# Fitting an antibody around a tryptophan on a SWIM domain protein

A tryptophan at the end of a short helix marked the middle of this binding site, with a glycine on one side, a glutamate on the other and a second helix nearby. The target was a bacterial SWIM-type domain-containing protein, and the binder was an antibody Fv, made of VH and VL chains. Nothing was tested at the bench: all structures and effects on binding came from a model.

Target sequence: MQSSLIGKVQKAKQYAQEPERVRFESFSIAFSGENGDHAVTYDHGKWNCSCHFFAGWEICCHTMAVERLLGVMVSDKQSYPELLSHAEAAVAAGA

Starting design: VH: EVTLKESGPALVKPTQTLTLTCTFSGFSLDERYIHGGWIRQPPGKALEWLANIYRLGVKFYNPSLKNRLTISKDTSKNQVVLTMTNMDPVDTATYYCARLSGFLPDVWGQGTMVTVSS VL: DIQMTQSPSSLSASVGDRVTITCLASEDIGIFLAWYQQKPGKAPKLLIYAASFLESGVPSRFSGSGSGTDYTLTISSLQPEDFATYYCQQYADPPPTFGGGTKVEIK

This is the structural model for those sequences.
């Protein structure tokens, strides 16, 4: 007979490899940035950050980084404003 | 067709408070990445940024005009309002409202000349 | 605040001349630089955004270059309608800030 705890640990290891089972609905985090701490929040597809860049563009390196860290566990992906897409094109061309 | 129209007094006496209204047409102040701002230009001089109000309510003011500026918006009227206290003859300028895409003022109003004299 | 230093403050040129205007940022602004043309009594008109992209309807004789802190507006063959004052402006970080302007006058 296997211990019920051993079975629970094995199930946890299995679940930890299946991030698609997790979907964040809302969260609030402190993000340690180069210019100090920023509050990053997510609520059912609505991102927010306390940094000044987010005020103008409604996306920032902090919210993009959190989206990448959480991957498939956040279903509502951020999109780039058209004016910022020129910066992506310039970086790609230089690479 | 996107247009911006400034309205307010053409003449203000020293120490009075200036209130300028910008009415936006052809787009909504609720559109994502779209914000309002004010820039002025004294006669024969360079452009000077005054204030921005972002779609989500964050405001930024020119620090050299500390505590003289208040910016607000009324999304239902598609308007942005600038208030500037304690006007002085050096504040004589053309005042422009602008639409901002992010931080870029991409559409400007025609401007309104404000003269400050006794 | 990011300061924008524009040079020269004025220049005289003839129709057909190549004109170059320089803008220096006090810190790295990447490509987030715009150029405006302003004629007397008129609002500024956007010419170039993202350092080098021409706004719709702007003639191809206008070009912009630069990144980081050093930027250039070039008019390859000056036309009579190009006599105006030109401003650079950064939009990398709030507050947006403008250069002091360059007045282009007929020689």
């Amino acid at each position: 007979m296997q211990s019920s705890l051993i079975g629970k640990v094995q199930k946890a290891k299995q679940y930890a490899q299946e991030p698609e089972r997790v979907r964040f609905e809302s969260f609030s985090i402190a993000f340690s940035g180069e210019n100090g701490d920023h509050a990053v929040t997510y609520d059912h597809g609505k991102w927010n950050c306390s940094c000044h860049f987010f005020a103008g563009w409604e996306i920032c390196c902090h919210t993009m980084a959190v989206e990448r860290l959480l991957g498939v566990m956040v279903s509502d992906k951020q999109s780039y404003p058209e004016l910022l897409s020129h910066a992506e094109a310039a970086v790609a061309a230089g690479a | 067709e996107v247009t911006l129209k400034e309205s307010g007094p053409a003449l203000v006496k020293p120490t009075q408070t200036l209130t300028l209204t910008c009415t936006f047409s052809g787009f909504s102040l609720d559109e994502r990445y779209i914000h309002g701002g004010w820039i002025r230009q004294p006669p024969g001089k360079a452009l000077e940024w005054l204030a921005n109000i972002y779609r989500l309510g964050v405001k930024f003011y020119n620090p050299s005009l500390k505590n003289r500026l208040t910016i607000s918006k009324d999304t239902s009227k598609n308007q942005v309002v600038l208030t500037m206290t304690n006007m002085d003859p050096v504040d004589t300028a053309t005042y422009y409202c602008a639409r901002l895409s992010g931080f870029l003022p991409d559409v400007w109003g025609q401007g309104t000349m404000v003269t400050v004299s006794s | 605040d990011i300061q924008m230093t524009q040079s020269p403050s004025s220049l005289s040129a003839s129709v057909g001349d190549r004109v170059t205007i320089t803008c220096l940022a006090s810190e790295d602004i990447g490509i987030f630089l715009a150029w405006y043309q302003q004629k007397p009594g008129k609002a500024p008109k956007l010419l170039i955004y993202a350092a080098s992209f021409l706004e719709s309807g702007v003639p191809s004789r206008f070009s912009g270059s630069g990144s980081g802190t050093d930027y250039t507006l070039t008019i390859s063959s000056l036309q009579p309608e190009d006599f105006a004052t030109y401003y650079c402006q950064q939009y990398a970080d709030p507050p947006p800030t403008f250069g002091g302007g360059t007045k282009v006058e007929i020689k």

Residues are numbered sequentially along each chain, not by an antibody numbering scheme. Binder residues carry a VH or VL label, and the rest belong to the target.

In the starting model, VH Tyr33, VH Phe103 and VL Tyr91 surrounded the tryptophan, Trp57. VH Arg32 and VH Arg55 formed salt bridges with Glu58, while much of the VL surface lay along the second helix, from Leu83 to Ala87. Each step was made from, and compared with, the best design up to that point, called the current lead.

## The VL loops and the CDR-H3 glycine

Step 1 made VL Y91F, and predicted affinity increased. This CDR-L3 residue rested against Trp57 both before and after losing its hydroxyl, and elsewhere VH Arg32 gained a hydrogen bond to Ser79. Burying a hydroxyl without a partner is costly, so the plain ring may have better suited its place beside the tryptophan. The variant became the current lead.

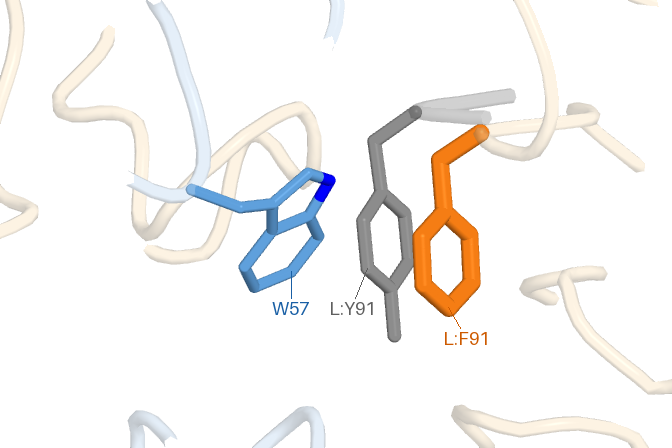
VL Y91F beside Trp57, with the old side chain in gray, the new one in orange and the target in blue. Dashes in these pictures mark polar contacts in a single prediction; only those that persist from model to model count as bonds in the text.

With VH G102L in step 2, the design was less likely to bind, by the model, and was set aside. The CDR-H3 glycine had only grazed Gly56 and Trp57, and the leucine variant could not be placed reliably on the target. Glycine needs little room and allows unusual backbone angles, and either property could have mattered here.

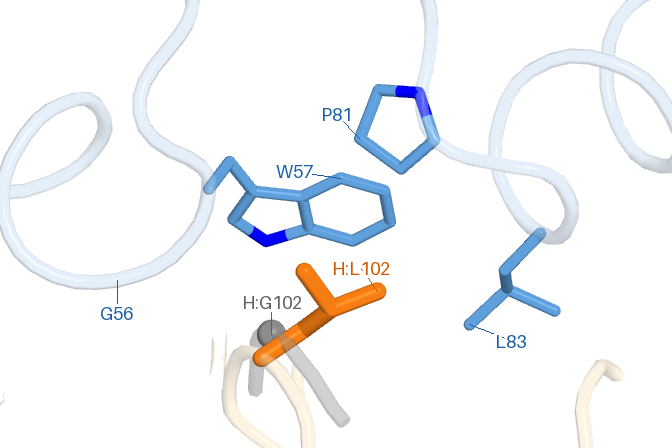
VH G102L with the target's Gly56, Trp57, Pro81 and Leu83.

Step 3, VL I31K, left predicted affinity about the same. In the current lead, this CDR-L1 isoleucine lay against Ala87 and Val91. The lysine leaned on Glu88 instead, without forming a salt bridge, and VL Ala50 picked up contact with His86. It looked like an even trade at the edge of the site, and the isoleucine stayed.

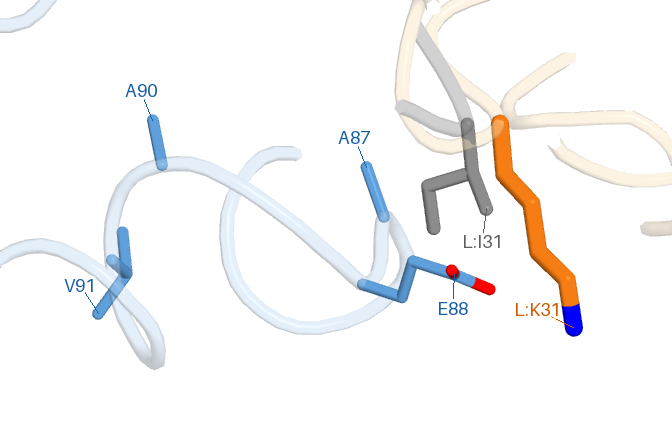
VL I31K with the target's Ala87, Glu88, Ala90 and Val91.

Step 4 paired VH R32N with VH G102V, and predicted affinity decreased sharply. The CDR-H1 arginine had held Glu58 by a salt bridge and Ser79 by a hydrogen bond, but the variant gave no dependable structure for comparison. A short, neutral asparagine could not supply that charge, and valine might have crowded the space by Gly56 and Trp57. Their effects could not be separated, and neither was kept.

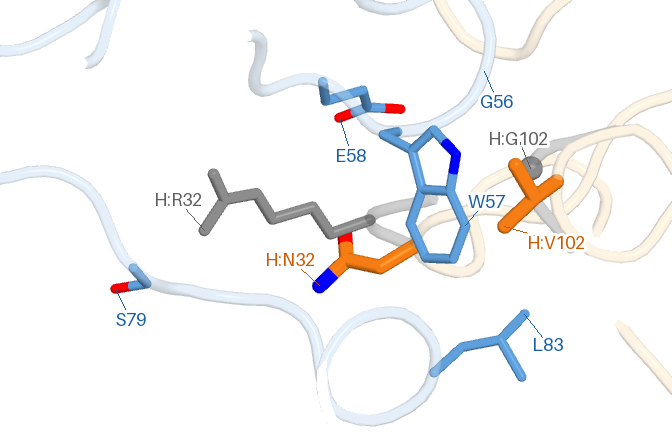
VH R32N and VH G102V with the target's Gly56, Trp57, Glu58, Ser79 and Leu83.

VL F91N, in step 5, made binding less likely in the model. It removed the ring that had lain against Trp57, and the resulting binding geometry was uncertain. Taken with step 1, this suggested that the position preferred a nonpolar ring to either a hydroxyl-bearing ring or a small amide. The phenylalanine remained.

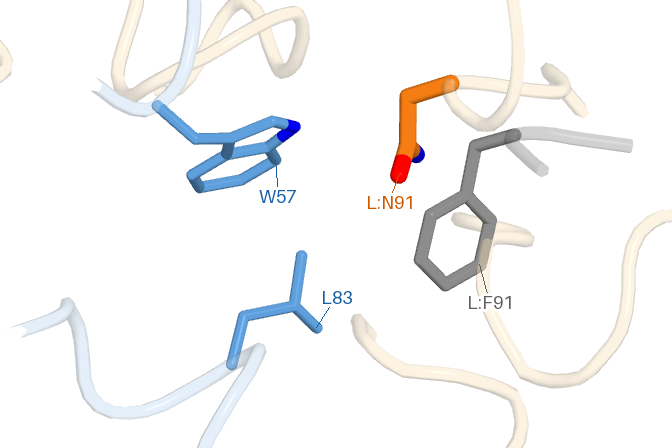
VL F91N with the target's Trp57 and Leu83.

## CDR-H3 between the two helices

Step 6 introduced VH S101Y, and predicted affinity rose. The serine had scarcely reached Trp57 and Leu83, whereas the tyrosine packed against both and hydrogen-bonded to the backbone of Glu82. Leu83 also exchanged its contact with VH Leu104 for one with VL Phe32. The ring probably helped by spanning the two helices, and this hydroxyl had a polar partner within reach. The mutation joined VL Y91F in the current lead.

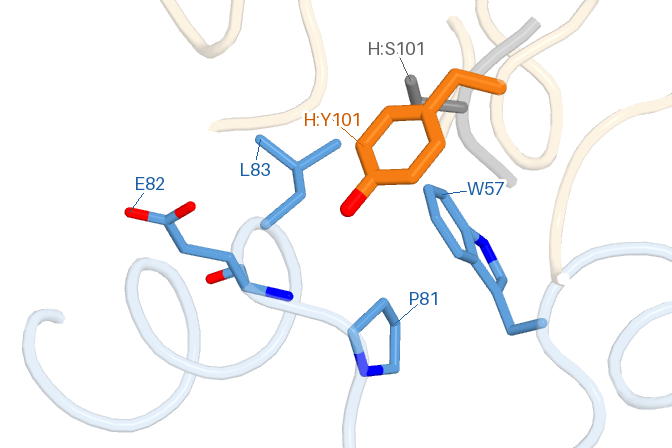
VH S101Y with the target's Trp57, Pro81, Glu82 and Leu83.

Predicted affinity decreased when step 7 tried VH Y101E. Glutamate still touched Leu83 but lost both Trp57 and the bond to Glu82. Among other shifts, VH Tyr54 and VH Phe103 let go of His52. A negative charge was plausibly a poor substitute for a ring in this largely nonpolar spot, and the tyrosine was retained.

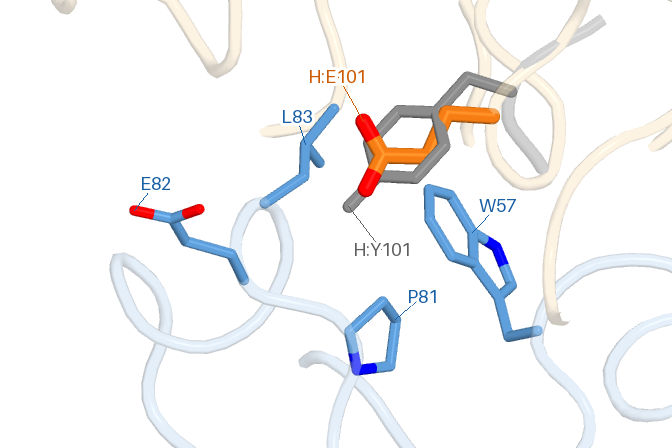
VH Y101E with the target's Trp57, Pro81, Glu82 and Leu83.

After VH F103P in step 8, the design was about as likely to bind as before, by the model. The phenylalanine had covered His52, Phe53, Gly56 and Trp57, while proline reached only Trp57, and VH Tyr54 also lost His52. However, VL Phe32 shifted from Leu83 to Phe53 and Trp57, and VH Tyr101 gained Pro81. These neighbors may have made up for the missing ring. The current lead did not change.

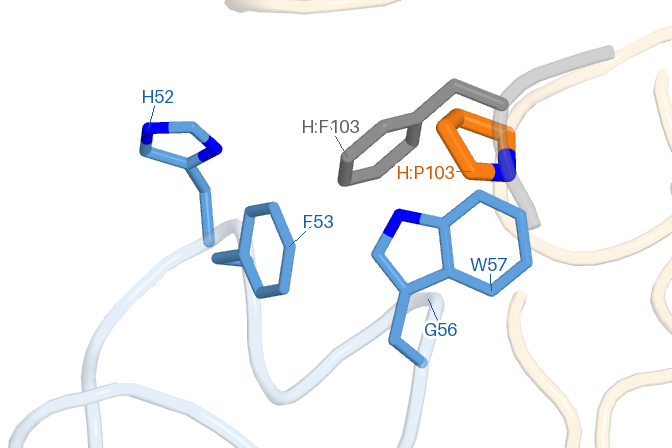
VH F103P with the target's His52, Phe53, Gly56 and Trp57.

Step 9 tried VH G102W, which brought a large drop in predicted affinity and was discarded. Where glycine had sat lightly beside Gly56 and Trp57, the bulkiest side chain left the model without a convincing complex. As with leucine, lack of room was a reasonable explanation.

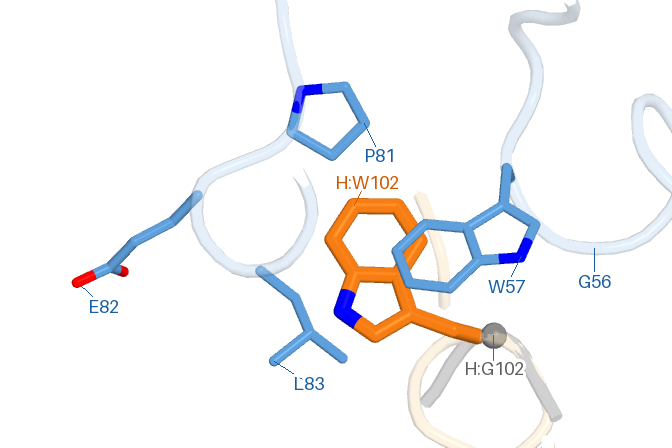
VH G102W with the target's Gly56, Trp57, Pro81, Glu82 and Leu83.

## CDR-H2 along His52 to Glu58

In step 10, VH R55I lowered predicted affinity. The arginine's salt bridge with Glu58 gave way to nonpolar contact with Phe54 and Ala55, and His52 slipped away from VH Tyr54 and VH Phe103. The new packing apparently did not repay those losses, so the arginine stayed.

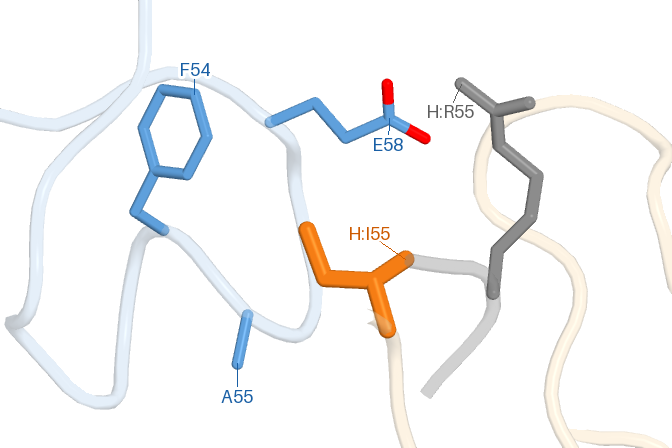
VH R55I with the target's Phe54, Ala55 and Glu58.

VH Y54D followed in step 11, and the model judged binding far less likely. The tyrosine had hydrogen-bonded to His52 and lain across His52, Ala55 and Gly56; with aspartate, no trustworthy arrangement emerged. Small residues such as alanine and glycine leave a flat surface that a ring can cover, which a short, charged side chain presumably could not. The mutation was dropped.

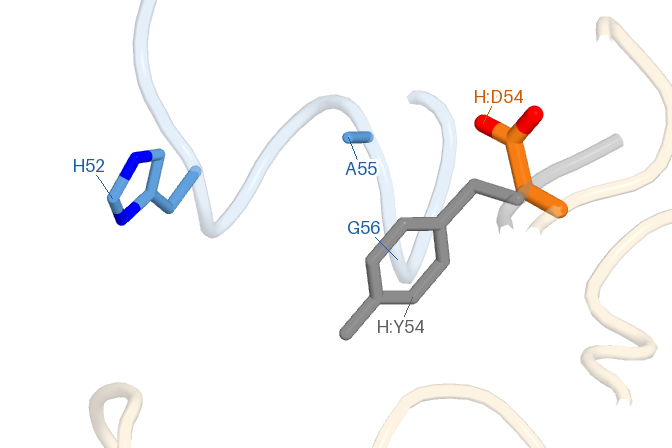
VH Y54D with the target's His52, Ala55 and Gly56.

Step 12 made VH R55Y, and predicted affinity fell steeply. Tyrosine lacked the positive charge that had paired with Glu58. The variant's placement was too uncertain for contacts to explain why it fared worse than isoleucine, and the current lead stood.

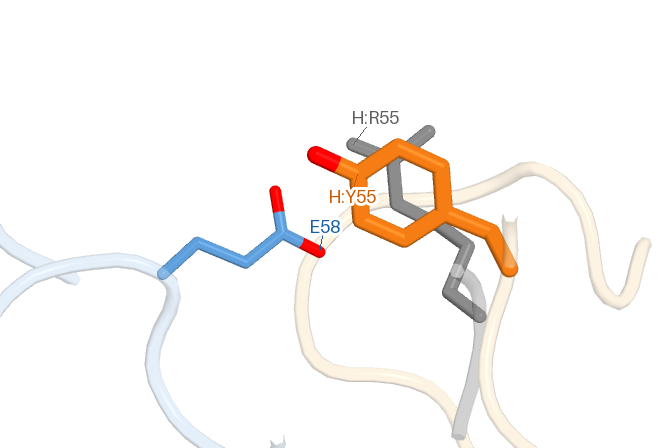
VH R55Y near the target's Glu58, with the variant laid onto the earlier design's pose.

## The VH loops around Glu58 and Pro81

Step 13 combined VH Y33V with VH F60D, and predicted affinity increased. In CDR-H1, valine kept the tyrosine's contacts with Trp57, Glu58 and Pro81 and added a hydrogen bond from its own backbone to Glu58. In CDR-H2, aspartate stayed against His52 and formed a hydrogen bond that phenylalanine could not, while VH Tyr54 released that histidine.

VH Arg32 also rearranged, trading its salt bridge for packing on Glu58 and hydrogen bonds to the backbones of Glu58 and Ser79. The smaller valine may have let the loop settle closer, or aspartate may have been the better partner for His52, but neither was tested alone. Both entered the current lead.

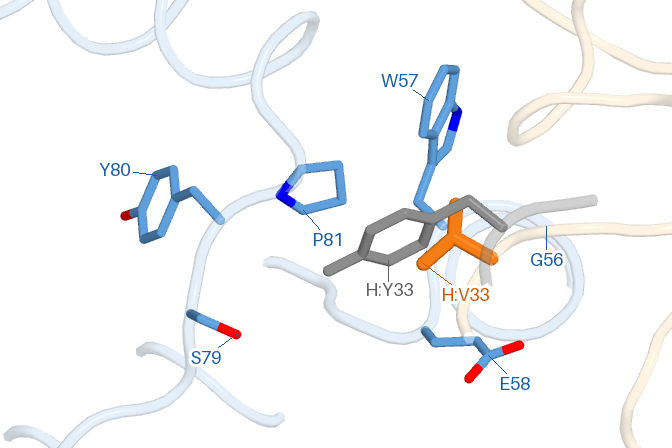
VH Y33V with the target's Gly56, Trp57, Glu58, Ser79, Tyr80 and Pro81.

Together, VH R55K and VH Y101S made the design in step 14 less likely to bind, by the model. Lysine preserved the salt bridge with Glu58. Serine gave up Pro81 and the bond to Glu82, and only skimmed Trp57 and Leu83. Step 6 pointed to the missing tyrosine as the likelier cause, though a cost from lysine could not be excluded. Neither was carried forward.

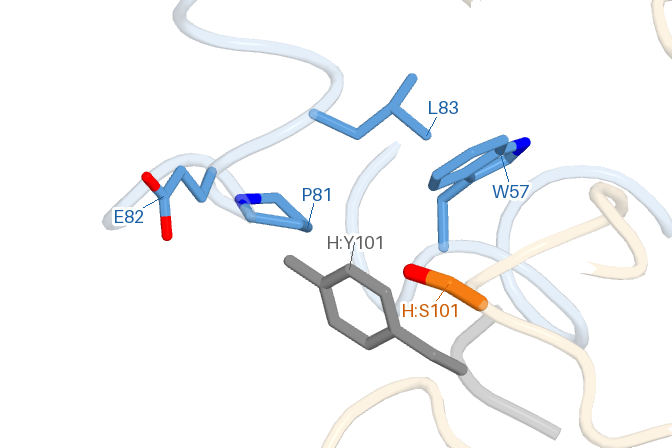
VH Y101S with the target's Trp57, Pro81, Glu82 and Leu83.

Step 15 repeated VH R55Y on the newer lead, and predicted affinity decreased. The salt bridge dwindled to a faint contact with Glu58. VH Arg32 regained its own bridge to that glutamate but lost its hydrogen bonds to Ser79. This again suggested a need for positive charge at VH position 55, and the arginine was kept.

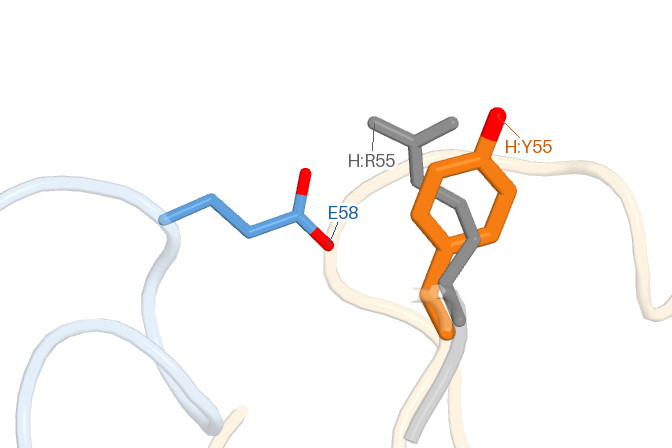
VH R55Y with the target's Glu58.

With VH G102Q in step 16, binding became much less likely in the model. Unlike glycine, glutamine pressed against Trp57, Pro81 and Leu83, but its neighbor VH Tyr101 lost Trp57 and Pro81. The new side chain seemed to gain its contacts by displacing a better-suited ring and putting a polar amide in nonpolar surroundings. The glycine stayed.

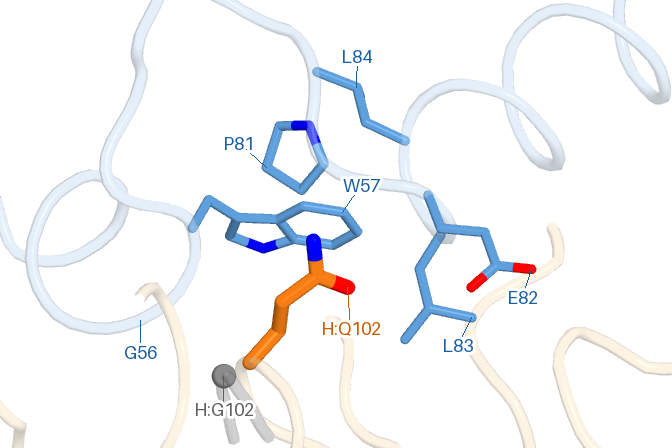
VH G102Q with the target's Gly56, Trp57 and Pro81 through Leu84.

Step 17 brought VH V33H and VH L56K, and predicted affinity went down. Histidine touched Pro81 and bonded to the backbone of Trp57, but lost the valine's hold on Glu58. In CDR-H2, leucine had rested on Glu58, whereas lysine merely brushed it, along with Trp47, Asn48 and Phe54. A looser fit around Glu58 may have been responsible, through either mutation or both, and the pair was not adopted.

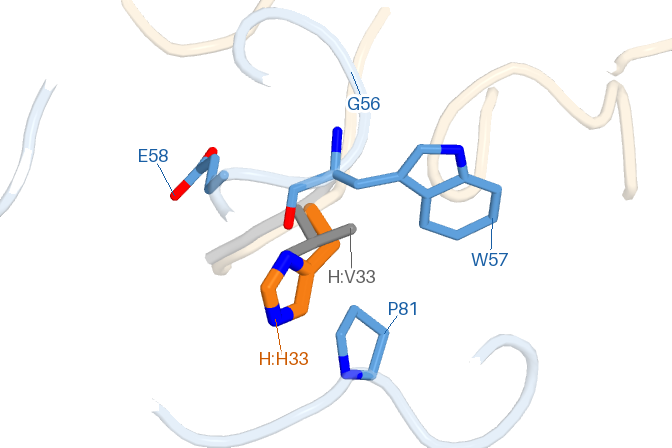
VH V33H with the target's Gly56, Trp57, Glu58 and Pro81.

## The whole interface

The best design overall came from step 13 and carried VL Y91F with VH Y33V, F60D and S101Y. By the model, it was far more likely to bind than the start, although confidence in its predicted interface was moderate.

Final design: VH: EVTLKESGPALVKPTQTLTLTCTFSGFSLDERVIHGGWIRQPPGKALEWLANIYRLGVKDYNPSLKNRLTISKDTSKNQVVLTMTNMDPVDTATYYCARLYGFLPDVWGQGTMVTVSS VL: DIQMTQSPSSLSASVGDRVTITCLASEDIGIFLAWYQQKPGKAPKLLIYAASFLESGVPSRFSGSGSGTDYTLTISSLQPEDFATYYCQQFADPPPTFGGGTKVEIK

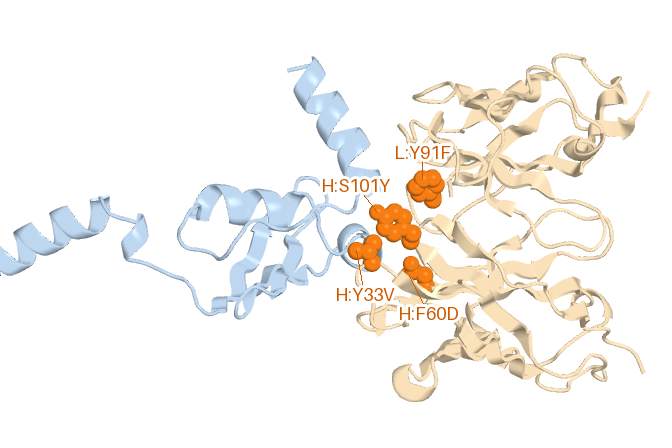
The final complex, with the target in pale blue, the binder in pale orange and the side chains that differ from the start as orange spheres.

The predictions favored aromatic cover for Trp57 and Leu83: phenylalanine at VL 91, and tyrosine at VH 101, where it could also reach the Glu82 backbone. They favored keeping tyrosine at VH 54, over Ala55 and Gly56, and a positively charged arginine at VH 55, facing Glu58. Valine at VH 33 and aspartate at VH 60 were favored as a pair, with hydrogen bonds to Glu58 and His52 respectively. VL 31 and VH 103 each tolerated the one replacement tried.

What the predictions argued against was replacing the rings at VL 91, VH 54 or VH 101 with small polar or acidic side chains, removing the charge at VH 55, or adding bulk at VH 102. Glycine there made almost no contact, yet every variant that replaced it had lower predicted affinity.